Student: The target is a bacterial adenylyl-sulfate kinase, with this sequence: MAAARGFTLWFTGLSGAGKSTLASRVSAELVERGLLVEQLDGDVVRTHLSKGLGFSKEDRDANIERIGWVASRLTRAGAAVVVSAISPFAEARGRARAMVSEHGTFVEIHVATPLETCVERDVKGLYKRALAGEIADFTGVSSPYEEPEQPELRLDTSGMTPEESTARVLARLAELSLLPAPPSP

The starting minibinder is: SNLNLEGKTPEEREELRKETEKDLAYVERVIEMHDNGEYDSPDDQIIVLRIAKFLRKQFKEDLKDL

Folding the sequences together gives this model.
């Protein structure tokens, strides 16, 4: 019998846009639906799978390609893979999409919270430091973010509750036939 | 194994086998590094190690079919 196919749900967007919170909430919902879920946080994966890489464009792209490699193999194994990473450059996201798509479905979610909102939030103080010139190549300040042109879903979460934005992602997965029915109470 | 081999040529199967062998060697090295050495964070090491062990199992299953 053919085995069930996996998929990768890839959250891209600016630092502070809300990617990790949304990724974690969606992951929890997928687990409750009985999927084998593997969540990959770009910071954690970079520490262990891309150790030794710096922050040049080439190094950041190499990191995204390594995350794509892991996601593709987990997808091949039937997992619902949930990635959260800034992933600012369209070409590297495209290579990750290509790797995953050999084995299952790639679902790109652009968390499109505007830069101004991310700067106001400045949860970790990184924007203050980047605007002061203390951090080189900071996405959205001194390095570009190339917005996805045709993501499977684009969300600005600034006007939504976390429950509302989670529901939007789950609805998109249902439209793509990737979301099992909720378990019976 | 979760592989779909339907319609693959012998050449495509052989390339997939070689790729899977390289992938297996890579995750076995990651596991060995955890067993013999240190990573920067215990929590991060646990997450990476779990994924590497899962993939090791999956690649071994795949190679049985290839």

Tutor: All structures and binding effects here come from computed models of the complex, not from measurements.

Student: The first trial makes L3Y, Y26W and V48I in the binder. Leu3, Tyr26 and Val48 rest against the target's Arg76, Trp69 and His48, respectively. What happens?

Tutor: Predicted affinity falls sharply, and the model finds no reliable placement for the binder. All three side chains grow, so crowding is possible. The starting sequence remains the working design.

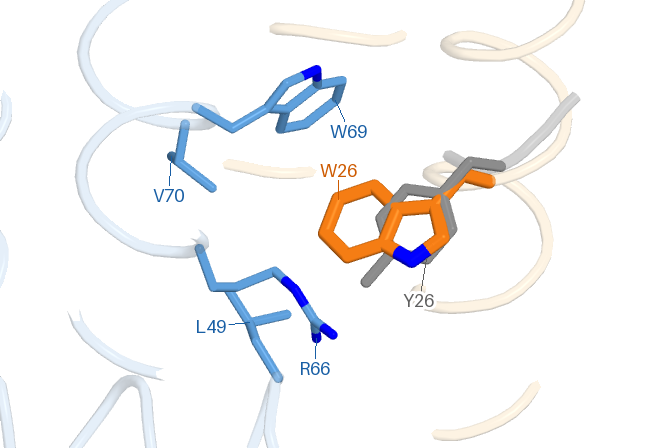
Y26W is shown with the target's Leu49, Arg66, Trp69 and Val70; in close-ups, old side chains are gray, new ones orange and target residues blue. In every panel, a dashed line is a polar contact in that particular model; a bond that most other predictions lack is treated as absent in the text.

Student: What about L16R, D23N and Y39R? Leu16 and Tyr39 only graze the target's Arg76 and His48. Asp23, in the binder's first helix, touches the target's Trp69 and forms a salt bridge with its Arg73.

Tutor: This ranks far worse, with no dependable pose. Removing an acid and adding two arginines probably suits this arginine-rich surface poorly.

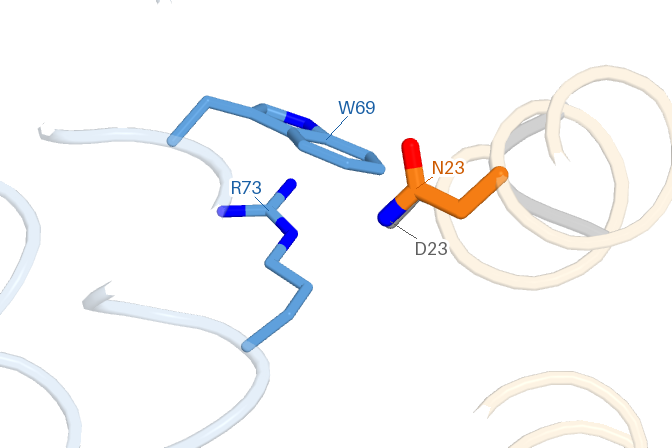
D23N is laid onto the earlier pose, beside the target's Trp69 and Arg73.

Student: Next come I51N and D62Q, in the third helix. Ile51 lies against the target's Leu74, and Asp62 pairs with its Arg76.

Tutor: The modelled interaction gets much weaker, and the docking is uncertain. One replacement puts a polar group at a hydrophobic contact and the other removes a salt bridge's charge; either could be responsible.

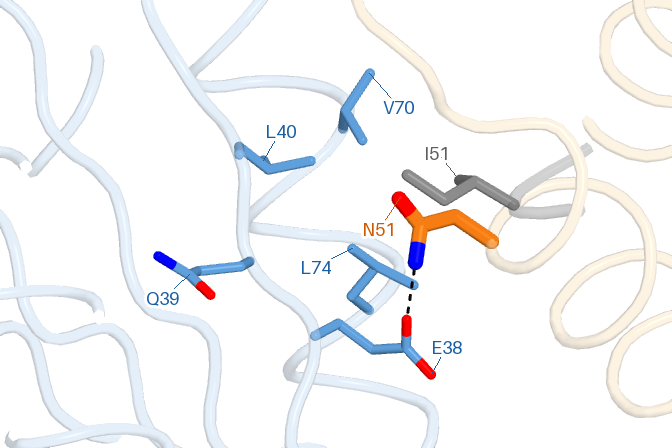
I51N is shown near the target's Glu38, Leu40, Val70 and Leu74.

Student: And L3Y with D44E and Q58M? The old residues meet the target's Arg76, His48 and Ala77, in that order.

Tutor: That is expected to reduce affinity greatly. No trustworthy complex emerges, so there are no contacts to explain it. L3Y is shared with the first trial, but is not tested alone.

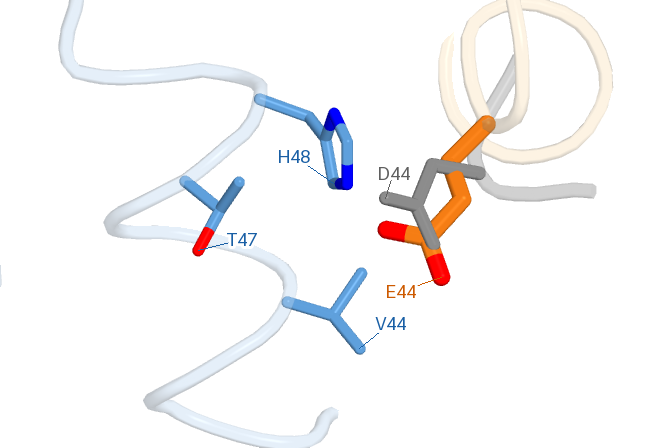
D44E is shown with the target's Val44, Thr47 and His48.

Student: Suppose we make Y26F and F59L. Tyr26 lies on the target's Trp69, and Phe59 on its Arg73.

Tutor: The variant is predicted to bind far more weakly, without a settled pose. Position 26 loses a hydroxyl, and position 59 loses a ring that may suit arginine's flat, charged end.

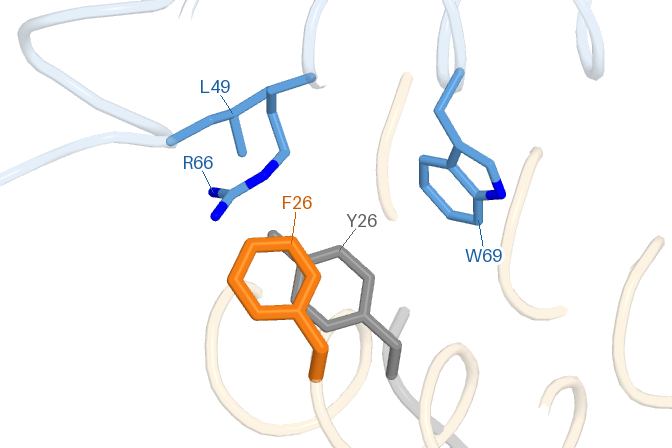
Y26F is shown with the target's Leu49, Arg66 and Trp69.

Student: How do V48T, Q58M and F59Y fare? The original residues contact the target's His48, Ala77 and Arg73, respectively.

Tutor: They rank much worse, and the binder's position is again unclear. Tyrosine keeps the ring at 59, so a ring there does not by itself secure the interface.

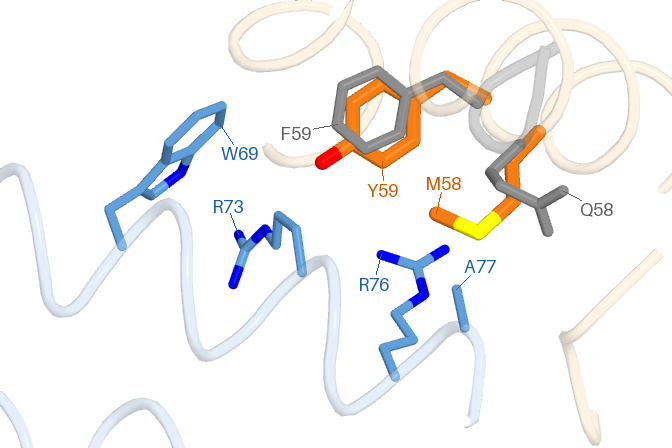
F59Y and Q58M are shown with the target's Trp69, Arg73, Arg76 and Ala77.

Student: Now take N2S, D44E and D62E. Asn2, in the opening loop, hydrogen-bonds to the backbone of the target's Ala4 and Arg76 and touches its Ala77. Asp44 meets the target's His48, and Asp62 pairs with its Arg76.

Tutor: Predicted affinity decreases steeply. Glu62 keeps the salt bridge, Glu44 touches the target's Val44 and hydrogen-bonds to its His48, and binder Val30 reaches the target's Leu49. But Ser2 makes only glancing contacts, and binder Thr20 loses its hydrogen bond to the target's Arg76. The lost bonds probably outweigh the gains.

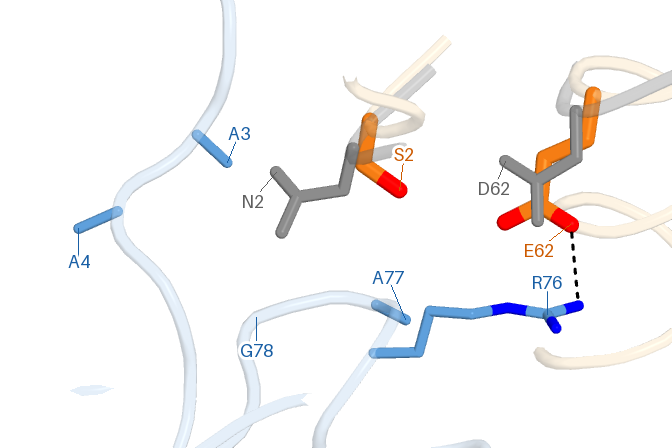
N2S and D62E are shown with the target's Ala3, Ala4, Arg76 and Ala77.

Student: What of N2K and T20V? Asn2 makes those backbone bonds, and Thr20, in the first helix, hydrogen-bonds to the target's Arg76.

Tutor: The modelled interaction becomes far weaker. Lys2 just brushes the target's Arg76 and Ala77, and Val20, lacking a hydroxyl, holds no lasting contact. Neither serine nor lysine reproduces the bonds of Asn2, which suggests its amide fits this spot, though both trials also lose the Thr20 bond.

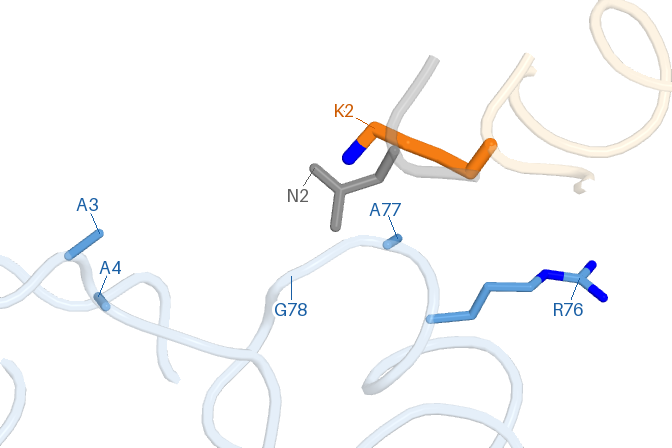
N2K is shown with the target's Ala3, Ala4, Arg76 and Ala77.

Student: Then Q58F with F59L? These third-helix neighbours touch the target's Ala77 and Arg73, respectively.

Tutor: A large drop in affinity is predicted, with no credible pose. Like methionine, phenylalanine makes position 58 hydrophobic, which may not suit it, though F59L also appears in an earlier loss.

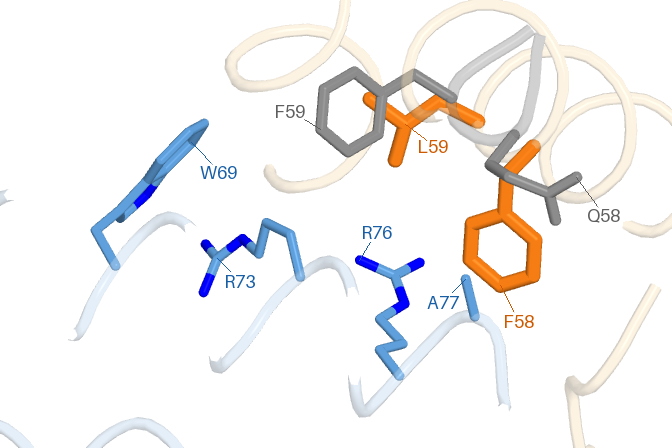
Q58F and F59L are shown with the target's Trp69, Arg73, Arg76 and Ala77.

Student: Consider E19M, D23L and V48L. Glu19 and Asp23 both form salt bridges with the target's Arg73. Asp23 also touches the target's Trp69, and Val48 its His48.

Tutor: The design ranks far worse and cannot be placed reliably. The target's Arg73 loses both acidic partners, a plausible cause that agrees with the D23N trial.

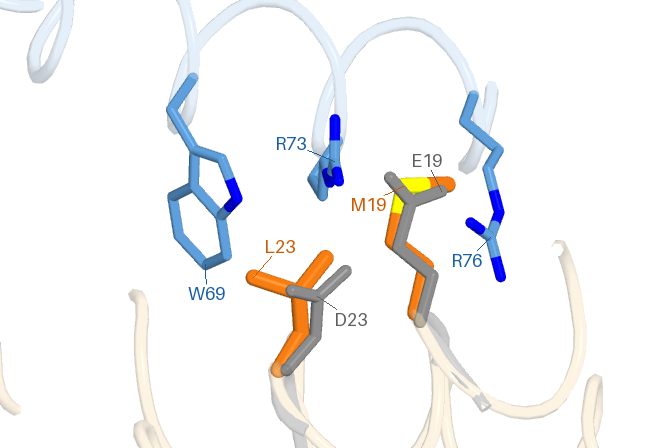
D23L and E19M are laid onto the earlier pose, beside the target's Trp69, Arg73 and Arg76.

Student: What about T20S, F54H and L55Y? Thr20 bonds to the target's Arg76. In the third helix, Phe54 covers the target's Leu36, Leu74 and Ala77, and Leu55 its Arg73 and Leu74.

Tutor: Binding is predicted to be much weaker, and the arrangement is unresolved. A more polar ring at 54 and a bulkier one at 55 may disrupt the hydrophobic fit.

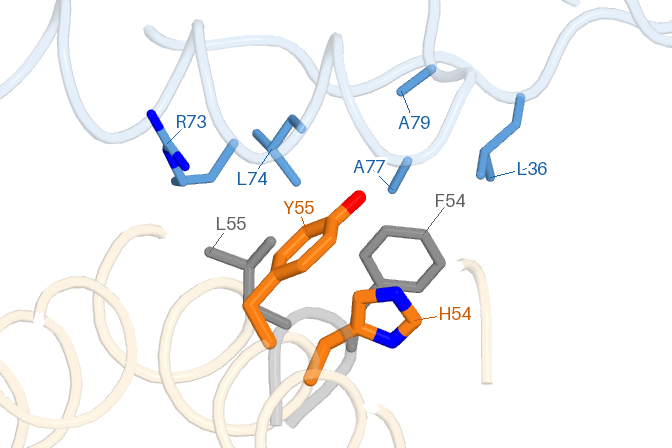
L55Y and F54H are shown with the target's Leu36, Arg73, Leu74 and Ala77.

Student: Next are P42Q and V48P. Pro42, in the second helix, has no consistent target contact. Val48, in the following loop, touches the target's His48.

Tutor: Predicted affinity increases, and this becomes the working design. Neither new residue keeps a target contact, but binder Ile47 now rests on the target's Trp69. Proline restricts the backbone and might reshape the loop, although the two replacements are not separated.

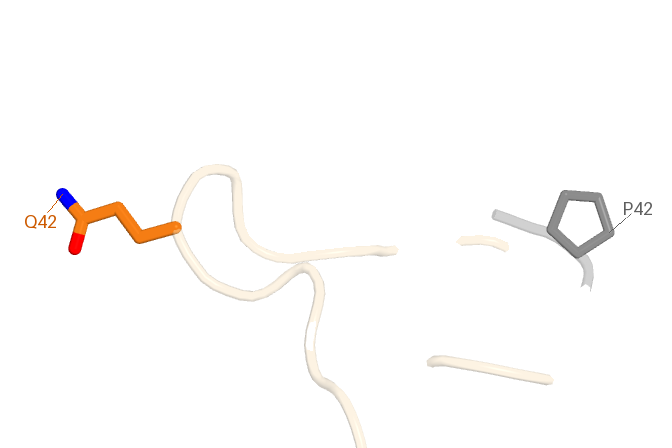
P42Q is shown with the old binder laid onto the new pose, and no target residue near enough to draw.

Student: On that background, what do L16I and F54E do? Leu16 skims the target's Arg76, while Phe54 covers its Leu36, Leu74 and Ala77.

Tutor: They are expected to reduce affinity substantially. Ile16 still skims the same arginine, but Glu54 loses the ring's contacts. Binder Asn2 also trades its bonds to the target's Ala4 and Arg76 for one to the backbone of Ala77. As with histidine, a polar residue at 54 seems ill-suited to this hydrophobic patch.

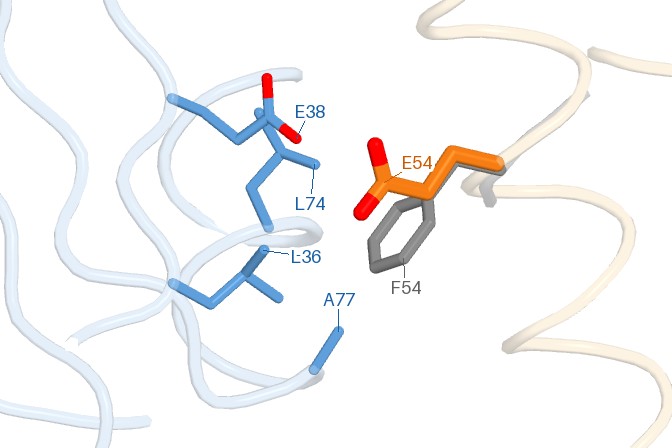
F54E is shown with the target's Leu36, Glu38, Leu74 and Ala77.

Student: And D44T with D65E? Asp44 now only brushes the target's Val44 and His48, and Asp65, in the third helix, has no stable contact.

Tutor: The modelled interaction gets stronger, so both carry forward. Neither new residue engages the target steadily. Binder Gln42 gains a hydrogen bond to the target's Arg66, while Asn2 loses its bond to the target's Arg76 and Ile47 leaves the target's Trp69. These contacts do not clearly explain the gain.

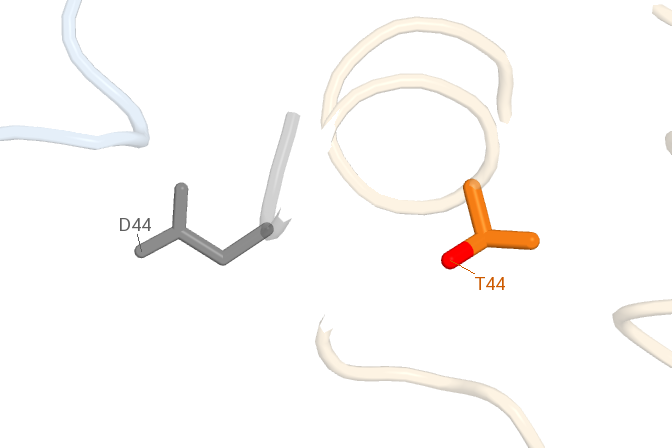
D44T is shown with the old binder laid onto the new pose, and no target residue within drawing range.

Student: Take Q45R, I46L and F59W. In the second helix, Gln45 lightly touches the target's Val44 and Val45, and Ile46 sits against its Arg66 and Ile67. Phe59 now meets the target's Trp69 and Arg73.

Tutor: This ranks much worse, with no convincing pose. Added positive charge near the target's Arg66, a reshaped side chain at 46 or a larger ring at 59 could each contribute.

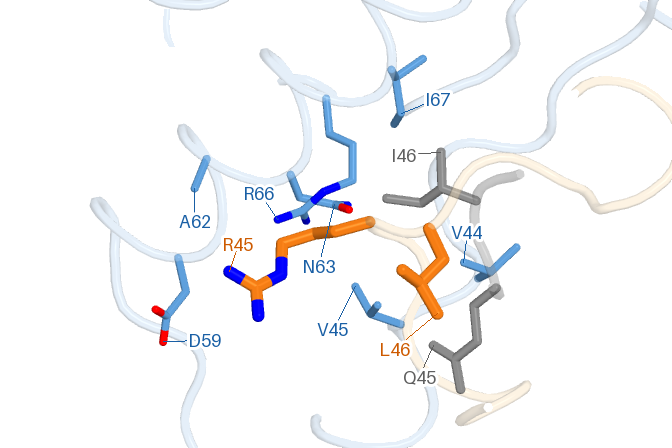
I46L and Q45R are laid onto the earlier pose, near the target's Val44, Val45, Asn63, Arg66 and Ile67.

Student: How about Y26E, Q42P and Q58N? Tyr26 lies on the target's Trp69, Gln42 touches and hydrogen-bonds to its Arg66, and Gln58 contacts its Ala77.

Tutor: This variant is predicted to bind more tightly and becomes the working design. Glu26 still touches the target's Trp69 and adds a salt bridge with its Arg66. The restored Pro42 meets the target's Val45, and Asn58 keeps the old contact. Asn2 regains its bond to the target's Arg76, and Asp23 packs against its Arg73, while Phe59 leaves its Trp69. The new charge pair, which neither tryptophan nor phenylalanine at 26 could offer, is a likely contributor but is not isolated.

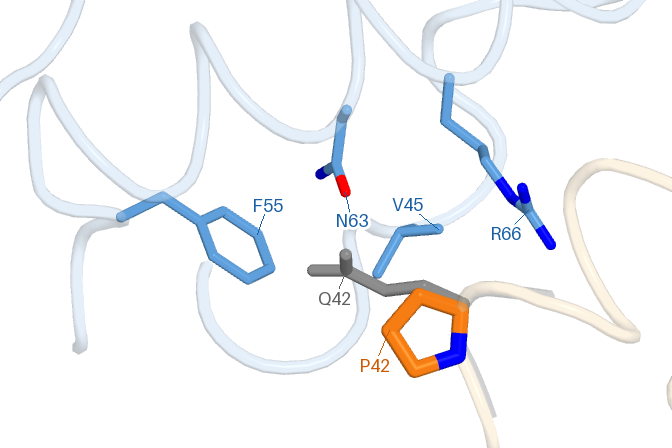
Q42P is shown with the target's Val45, Phe55, Asn63 and Arg66.

Student: What about Q45H and L55V? Gln45 now rests on the target's Val44 and Val45, and Leu55 on its Arg73 and Leu74.

Tutor: Predicted affinity decreases, so neither is kept. His45 retains only the target's Val44, and Val55 only its Leu74. Binder Ile47 returns to the target's Trp69, but Val27 leaves it, and Ile46 loses the target's Val45. Thinner packing is the likely cost: valine may be too short at 55, where tyrosine may be too bulky.

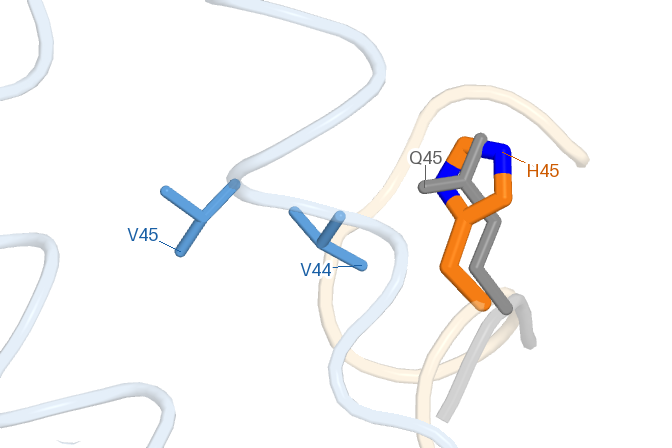
Q45H is shown with the target's Val44 and Val45.

Student: Which design is best overall?

Tutor: The one carrying Y26E, D44T, V48P, Q58N and D65E, with proline back at 42. It ranks far better than the start, and its interface is predicted with confidence: SNLNLEGKTPEEREELRKETEKDLAEVERVIEMHDNGEYDSPDTQIIPLRIAKFLRKNFKEDLKEL

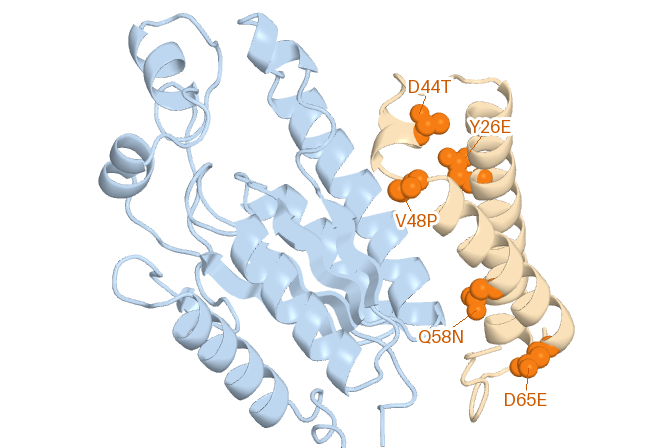
The final complex has the target in pale blue and the binder in pale orange, with side chains that differ from the start as orange spheres.

Student: What does this target want from a binder?

Tutor: The predictions favor acids facing its arginines: binder Glu19 and Asp23 for Arg73, Glu26 and Asp43 for Arg66, and Asp62 for Arg76. Binder Arg50 supplies the opposite charge for the target's Glu38. They also favor the amide of Asn2 and the hydroxyl of Thr20, which hydrogen-bond around the target's Arg76.

For packing, they favor binder Ile51, Phe54 and Leu55 over the target's Leu74 patch, with Phe59 against its Arg73 and a small polar residue at 58 by its Ala77. Binder Pro42, Gln45 and Ile46 cover the target's Val45, and Ile47 meets its Val70.

They disfavor neutralizing the acids that face the arginines, adding arginines nearby, putting polar residues at 51 or 54, and resizing 55 or 59. Every trial combines replacements, so each single-position preference remains an inference.